A nanobody against the KorC repressor protein of Halopseudomonas xinjiangensis

Target, possibly a single domain of the protein: MEIPPPYTPKQAYVPTVSLLPYDGGWQAPDREAVRAVLTKAKLDPRLASDFLGVSRKEVNRWTTGEGDVPFACWALLCWRAGVGFTEVWW

Starting nanobody, numbered sequentially along the chain: EVQLVESGGGLVRAGGSLRLSCAASLRSSDIMILEAGWFRQDPGKEREFVAAITMKSDRTSYPDSVKGRFTISKDNARNAVYLQMNNLKPEDTAVYYCAVKVYDKYYDSIIDYWGQGTQVTVSS

Structure prediction before any mutation:
């Protein structure tokens, strides 16, 4: 007797809530998602700082969880990594 | 996991007003309503966007066909959404549907829920 597949735990390294428009309920991703998207975008902290126009220290705070990535920076990182954003009705 | 119940439809003369209500029942704390809206549909035609409101910032959106006549609003305490329709015209006749877009944290997914619809008829 086969048991149905268990309810799939969240394995997306990019939470769907972080792909919402800022005004549409956006929540910043955790450090694991930031690290994963940076890897997918082929950016180390120096390259990310150049791409985003922020300090390397700022990028490092996001990757360690000491601070949340701002929405605009996250949107650019997701765009660079080929991660799509959720459509809205408005 | 979300049930929507619309009310307030009916028959009204041109130039009149109606207020539609939509009550949302959430069956899980893992569900967050992101935005709510109203859509309408004539028989044999595609469903038309009428109004939307974001839950975070209360920003509203309307197509030109209803702008200035219709107003969407919400009551977070009651999980309710309203559509005030003023200066109604015969071309506003349609079945009106309430809809919500939710984030389900348990499934990490965005899901749309729709009501059953309420008839609005505007007579000349």
């Amino acid at each position: 007797m086969e048991i149905p597949p268990p309810y799939t735990p969240k394995q997306a390294y990019v939470p769907t809530v972080s792909l919402l428009p800022y005004d549409g309920g956006w929540q910043a991703p955790d450090r694991e998602a930031v690290r994963a998207v940076l890897t997918k975008a082929k950016l180390d902290p120096r390259l990310a700082s150049d791409f985003l126009g922020v300090s390397r220290k700022e990028v490092n705070r996001w990757t360690t969880g000491e601070g949340d990535v701002p929405f605009a920076c996250w949107a650019l990182l997701c765009w660079r990594a080929g991660v799509g954003f959720t459509e809205v009705w408005w | 996991e979300v049930q929507l119940v619309e009310s307030g439809g009916g028959l009204v003369r041109a130039g009149g007003s109606l207020r539609l209500s939509c009550a949302a029942s959430l069956r899980s704390s893992d569900i967050m309503i992101l935005e709510a809206g109203w859509f309408r549909q004539d028989p044999g035609k595609e469903r038309e966007f009428v109004a939307a409101i974001t839950m975070k910032s209360d920003r509203t959106s309307y197509p030109d066909s209803v702008k200035g006549r219709f107003t969407i609003s919400k009551d977070n305490a009651r999980n309710a959404v309203y559509l005030q329709m003023n200066n109604l015209k015969p071309e506003d006749t349609a079945v009106y549907y309430c809809a919500v877009k939710v984030y389900d944290k348990y499934y990490d997914s965005i899901i749309d829920y729709w009501g059953q619809g309420t008839q609005v008829t505007v007579s000349s």

Every structure described here, and every gain, loss or tie, was estimated by computation rather than measured.

Trial 1. G37F, S57N and Y107W went in together. The binder's Gly37 (CDR1) had grazed target Trp89, Ser57 (CDR2) had grazed target Asp23, and Tyr107 (CDR3) had no lasting contact. The modelled interaction got weaker, and no reliable binding arrangement emerged. Phenylalanine may have been too bulky for a glycine's space, though any of the three could have been responsible.

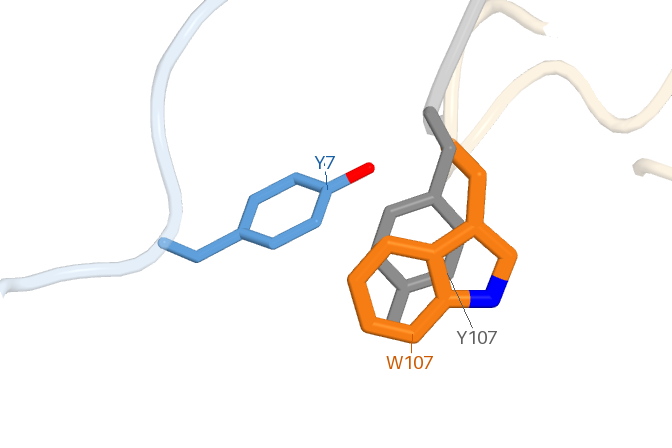
Y107W near target Tyr7, overlaid on the earlier pose, with the old side chain gray, the new one orange and target residues blue. In every panel, a dashed line is a polar contact in that particular model; a bond that most other predictions lack is treated as absent in the text.

Trial 2. R59K changed a CDR2 arginine that formed a salt bridge with target Asp23 and lay against Trp90. The variant scored below the incumbent, still the starting design, and could not be placed with confidence. Lysine kept the positive charge, so arginine's reach or its flat guanidinium group probably mattered.

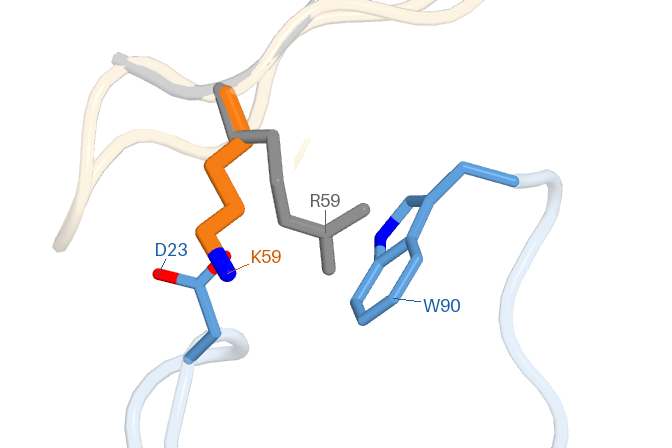
R59K with target Asp23 and Trp90, overlaid on the earlier pose.

Trial 3. G37P, S61N and Y107K revisited Gly37 and Tyr107 and added CDR2's Ser61, which rested on target Trp90. This design was inferior by the score, with an uncertain binding mode. Proline might have strained the backbone, but its effect was not isolated.

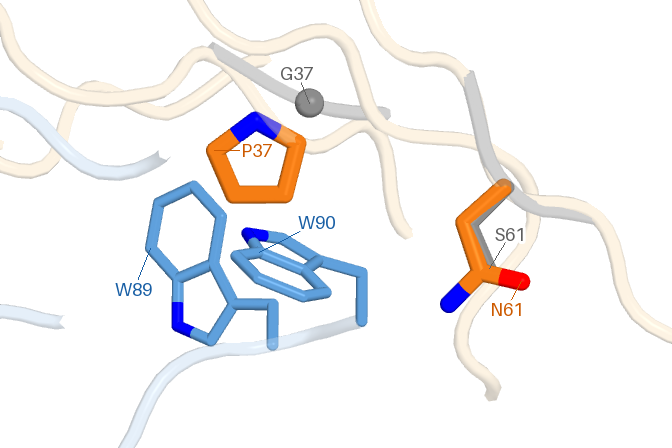
S61N and G37P with target Trp89 and Trp90, overlaid on the earlier pose.

Trial 4. E35A, R59Y and I110Y altered a contact in each CDR. Glu35 had leaned on the target's terminal Trp89 and Trp90, Arg59 had paired with Asp23, and Ile110 had touched Thr16 and Thr86. The result was expected to be a weaker binder and had no dependable pose. Tyrosine could not supply Arg59's salt bridge, one plausible cost among several.

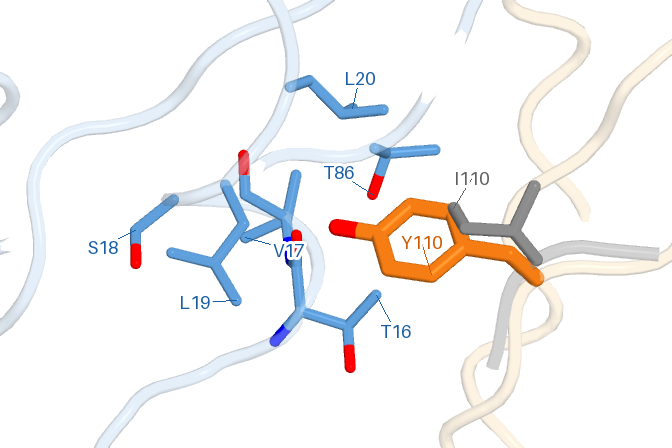
I110Y with target residues 16 to 20 and Thr86, overlaid on the earlier pose.

Trial 5. I110F alone replaced the CDR3 isoleucine lying against target Thr16 and Thr86. It scored below the incumbent, and its placement was unresolved. Together with the previous trial, this suggested that the site suited a branched aliphatic side chain better than an aromatic ring.

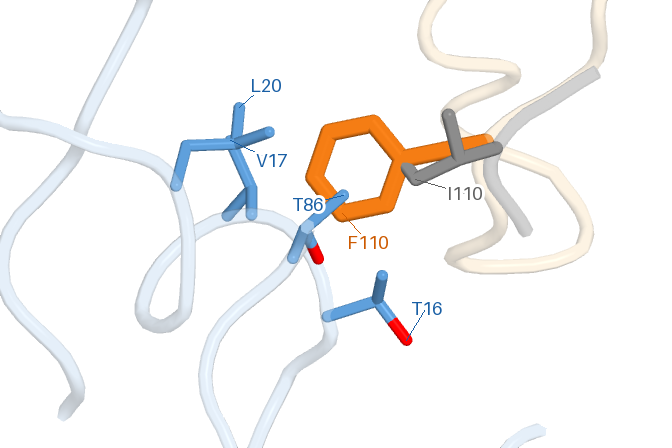
I110F with target Thr16, Val17, Leu20 and Thr86, overlaid on the earlier pose.

Trial 6. Y106S removed a CDR3 ring that had no consistent contact with the target. The score was essentially unchanged, and the incumbent stayed. Serine made no regular contact either, so the position apparently contributed little.

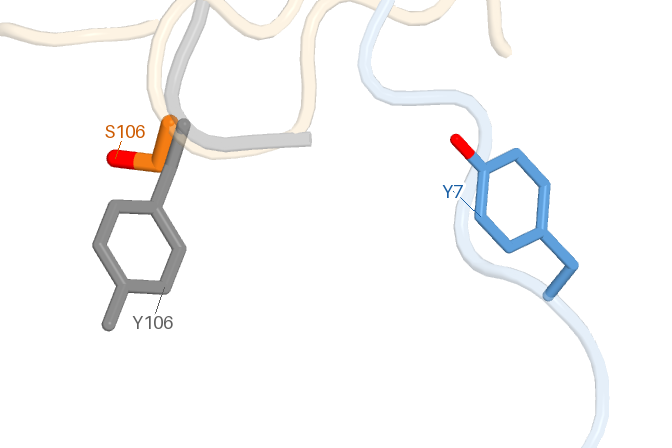
Y106S near target Tyr7.

Trial 7. E35N put a shorter, neutral amide in place of the CDR1 glutamate beside target Trp89 and Trp90. The modelled interaction got much stronger, and this became the incumbent. Asn35 kept both tryptophan contacts and added a hydrogen bond to the backbone of target Val88, which the binder's Lys101 now touched too. Asparagine can donate hydrogen bonds where a charged glutamate cannot, and removing a negative charge near the target's acidic tail may also have helped.

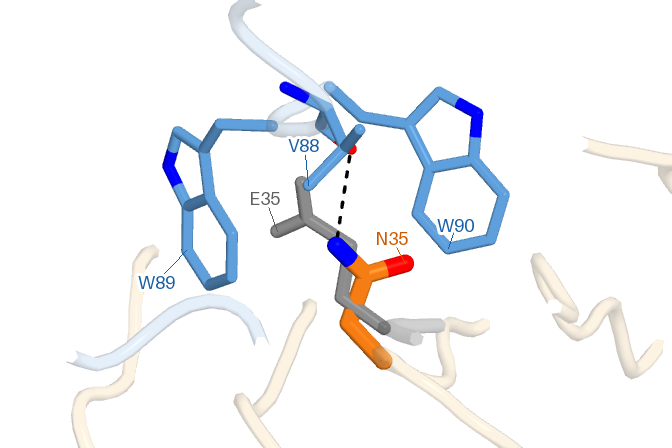
E35N with target Val88, Trp89 and Trp90.

Trial 8. I53V trimmed a CDR2 residue that brushed target Trp89, while Y103G removed the CDR3 ring resting on Val17 in a target helix. The pair scored far below the incumbent and gave no trustworthy pose. Losing the ring's hydrophobic cover and loosening the loop seemed the likelier cause, although neither replacement was tested alone.

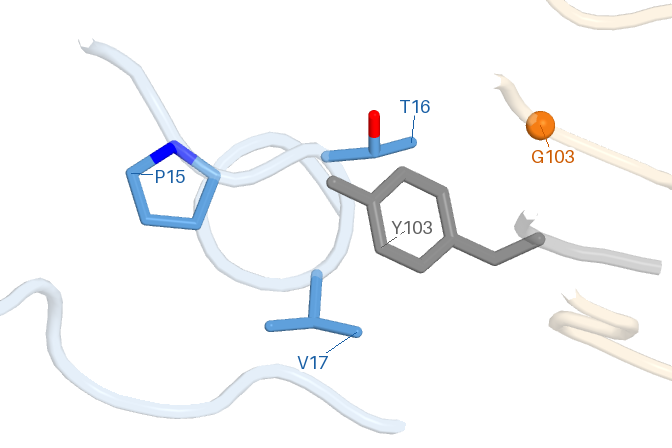
Y103G with target Pro15, Thr16 and Val17.

Trial 9. Y103G, Y107W and Y113V all fell in CDR3. Tyr103 had covered target Val17, Tyr107 by now touched Pro4, and Tyr113 had no persistent partner. This variant was greatly inferior by the score, and its docking was uncertain. Sharing Y103G with the previous trial added to the suspicion that Tyr103 mattered.

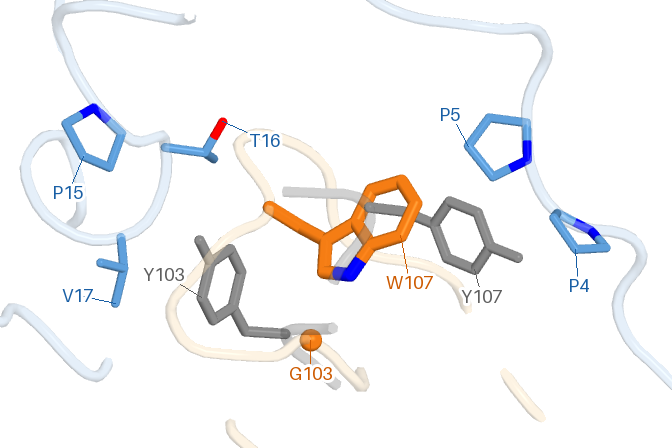
Y107W and Y103G with target Pro4, Pro5, Pro15, Thr16 and Val17, overlaid on the earlier pose.

Trial 10. L34Y, G37L and S61D came next. CDR1's Leu34 had nestled against target Leu20 and Val88, Gly37 now skimmed Trp90, and Ser61 now met Trp89. A much weaker binder was predicted, with no settled orientation. Two larger side chains may have crowded this hydrophobic patch, and aspartate may have been unwelcome beside it.

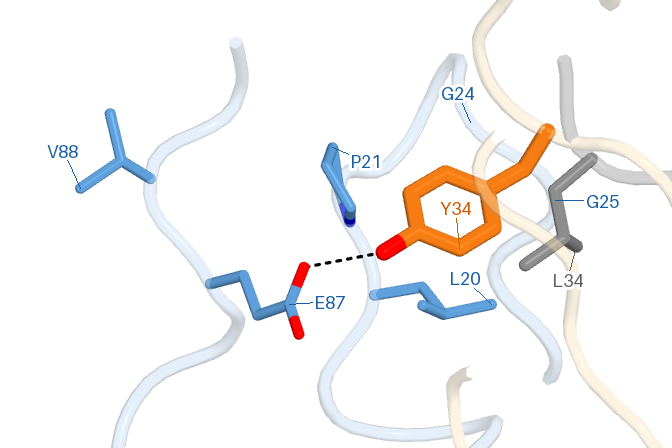
L34Y with target Leu20, Pro21, Gly24, Gly25, Glu87 and Val88.

Trial 11. N35V, Y103W and Y113H replaced the asparagine bonded to target Val88, the tyrosine on Val17, and the unengaged Tyr113. The modelled interaction got weaker. Val35 touched target Gly24 and both terminal tryptophans, Trp103 still covered Val17, and His113 found no partner. The binder's Phe49 and Asp112 gained contacts with Trp89, but Lys56 lost its hydrogen bond to the Tyr22 backbone, Arg59 its salt bridge to Asp23, and Lys101 its contact with Val88. Valine's inability to reproduce Asn35's hydrogen bond probably contributed.

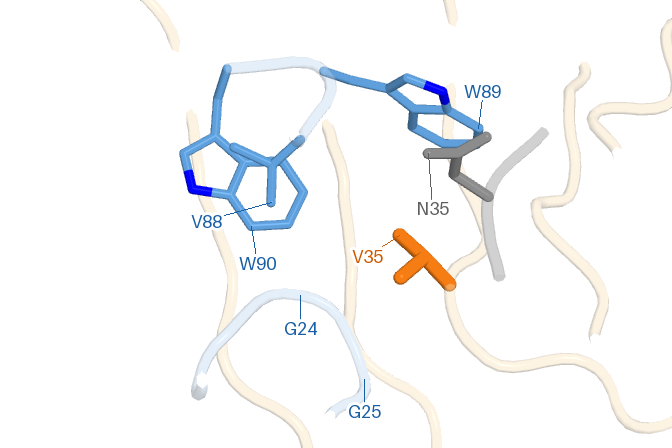
N35V with target Gly24, Gly25, Val88, Trp89 and Trp90.

Trial 12. D108H replaced a CDR3 aspartate that sat against target Pro15 and Thr16 and hydrogen-bonded to both the side chain and backbone of Thr16. The design scored far below the incumbent, and no convincing complex formed in the prediction. A compact carboxylate is well suited to accepting bonds from a hydroxyl and a backbone NH, a geometry that the larger histidine presumably could not match.

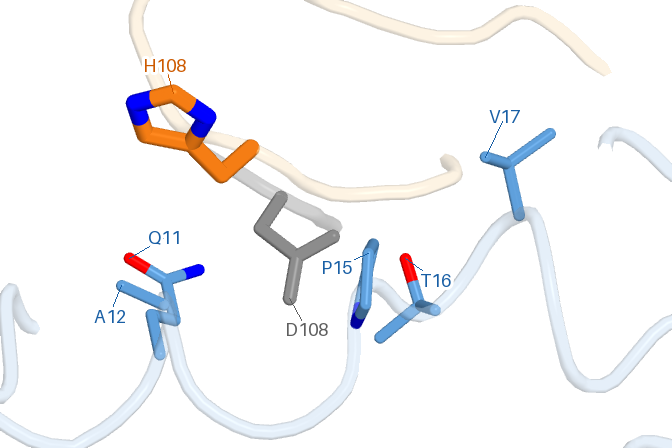
D108H with target Gln11, Ala12, Pro15, Thr16 and Val17.

Trial 13. S57P and Y103D changed the serine at the edge of target Asp23 and the ring on Val17. By the score, the variant was inferior. The binder shifted, leaving Asp103 hydrogen-bonded to target Thr16 and Pro57 just reaching Gly25. Its Asn35 and Thr54 picked up target Gly24, and Phe49 met Trp89. Those gains apparently did not repay the loss of Leu34's contact with Leu20, Lys56's bond to Tyr22 and Arg59's salt bridge to Asp23.

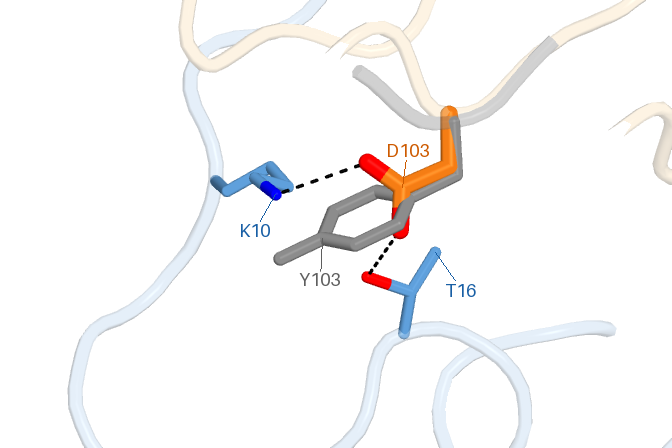
Y103D with target Lys10 and Thr16, the earlier binder overlaid on the variant's pose.

Trial 14. Y107R, S109M and D112T were made in CDR3. Tyr107 had touched target Pro4, Ser109 had no regular partner, and Asp112 had only brushed Trp90. The design scored above the incumbent, and all three replacements were carried forward. None of the new side chains held a steady contact, though the binder's Ile110 gained one with target Val88. The contacts did not readily explain the improvement; a more positive charge or a subtly different loop shape might have helped.

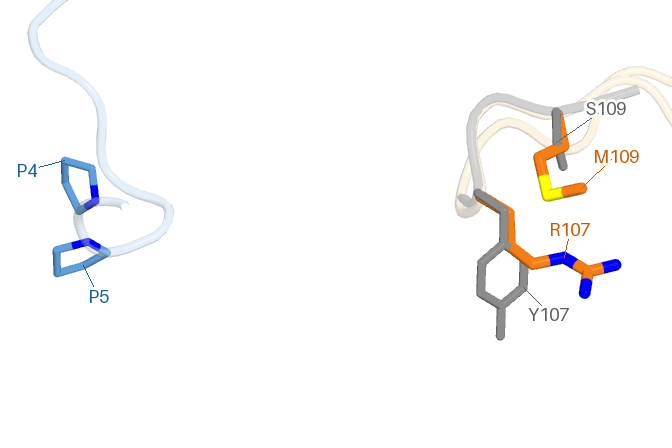
Y107R and S109M near target Pro4 and Pro5.

Trial 15. I53V, S57R and Y103S altered two marginal CDR2 contacts, with target Trp89 and Asp23 respectively, and the ring over Val17. The modelled interaction got much weaker, and the pose was left in doubt. Serine was probably too small and polar to cover Val17, although the other replacements could have shared the blame.

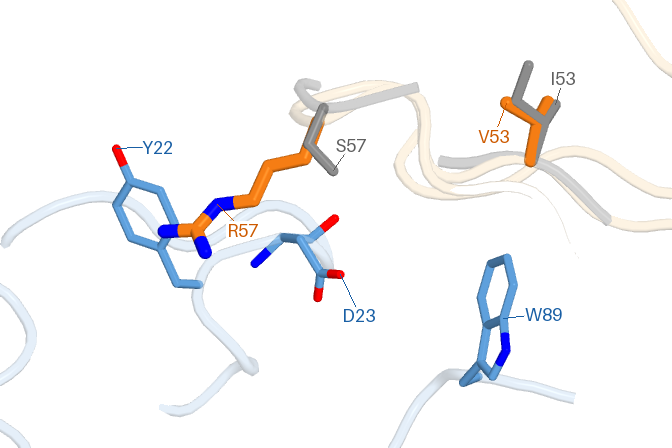
S57R and I53V with target Tyr22, Asp23 and Trp89, overlaid on the earlier pose.

Trial 16. T54R and K56W both lay in CDR2. Thr54 had rested on target Trp89, while Lys56 by now touched Tyr22 and hydrogen-bonded to the Trp26 backbone. This variant was expected to be a stronger binder and became the incumbent. Arg54 kept the Trp89 contact, reached Gly24, and formed salt bridges with both Asp23 and Glu87, while Trp56 lay on Gly25. The binder's Lys101 also gained Trp89, and framework Trp114 gained Trp90. Linking two acidic residues was an attractive explanation, but a ring lying over exposed glycine backbone could have helped too.

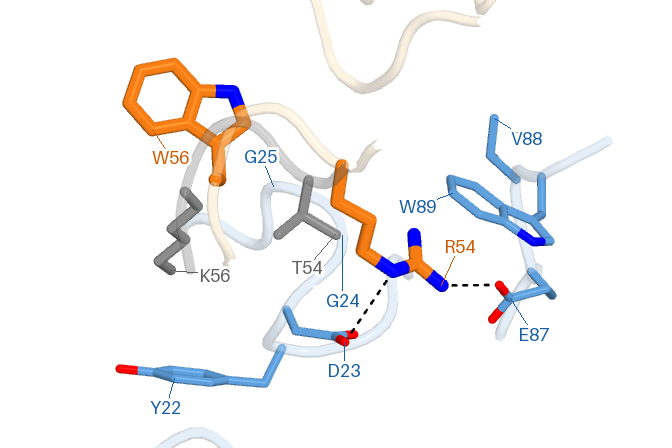
T54R and K56W with target Tyr22, Asp23, Gly24, Gly25, Glu87, Val88 and Trp89.

The best design carried E35N, T54R, K56W, Y107R, S109M and D112T. It scored far above the start and had a confidently predicted interface.

Final sequence: EVQLVESGGGLVRAGGSLRLSCAASLRSSDIMILNAGWFRQDPGKEREFVAAIRMWSDRTSYPDSVKGRFTISKDNARNAVYLQMNNLKPEDTAVYYCAVKVYDKYRDMIITYWGQGTQVTVSS

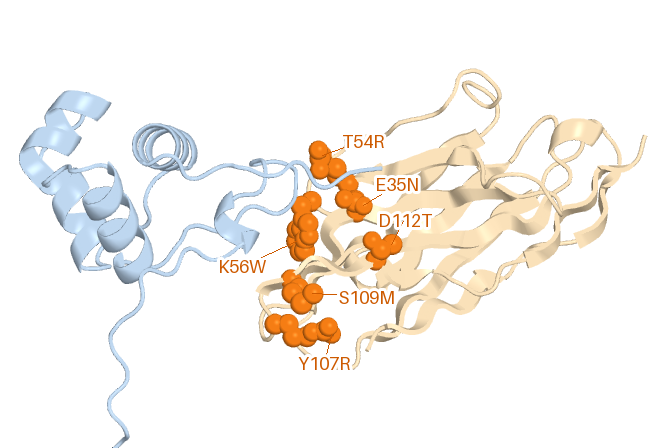
The final complex, with the target pale blue, the binder pale orange and the changed side chains as orange spheres.

The predictions favored a binder that enclosed the target's Val88, Trp89 and Trp90 tail. Asn35 supplied a small, neutral hydrogen-bonding group there, the clearest single gain, with packing from Phe39, Ala52, Ala99, Lys101, Thr112 and Trp114. Around target Thr16, they favored a compact acceptor at binder position 108 and a branched aliphatic residue at 110. Tyr103 on Val17 and Leu34 on Leu20 looked worth keeping, although neither was replaced alone. At the acidic Asp23 and Glu87 they favored arginine, finally at position 54, with Trp56 over the neighbouring Gly25.

The replacements to avoid, on these predictions, were histidine at 108, an aromatic ring at 110, and lysine at 59 while that arginine held Asp23. With less certainty, since they came in combinations, the same went for replacing Gly37 and for small or polar residues at 103.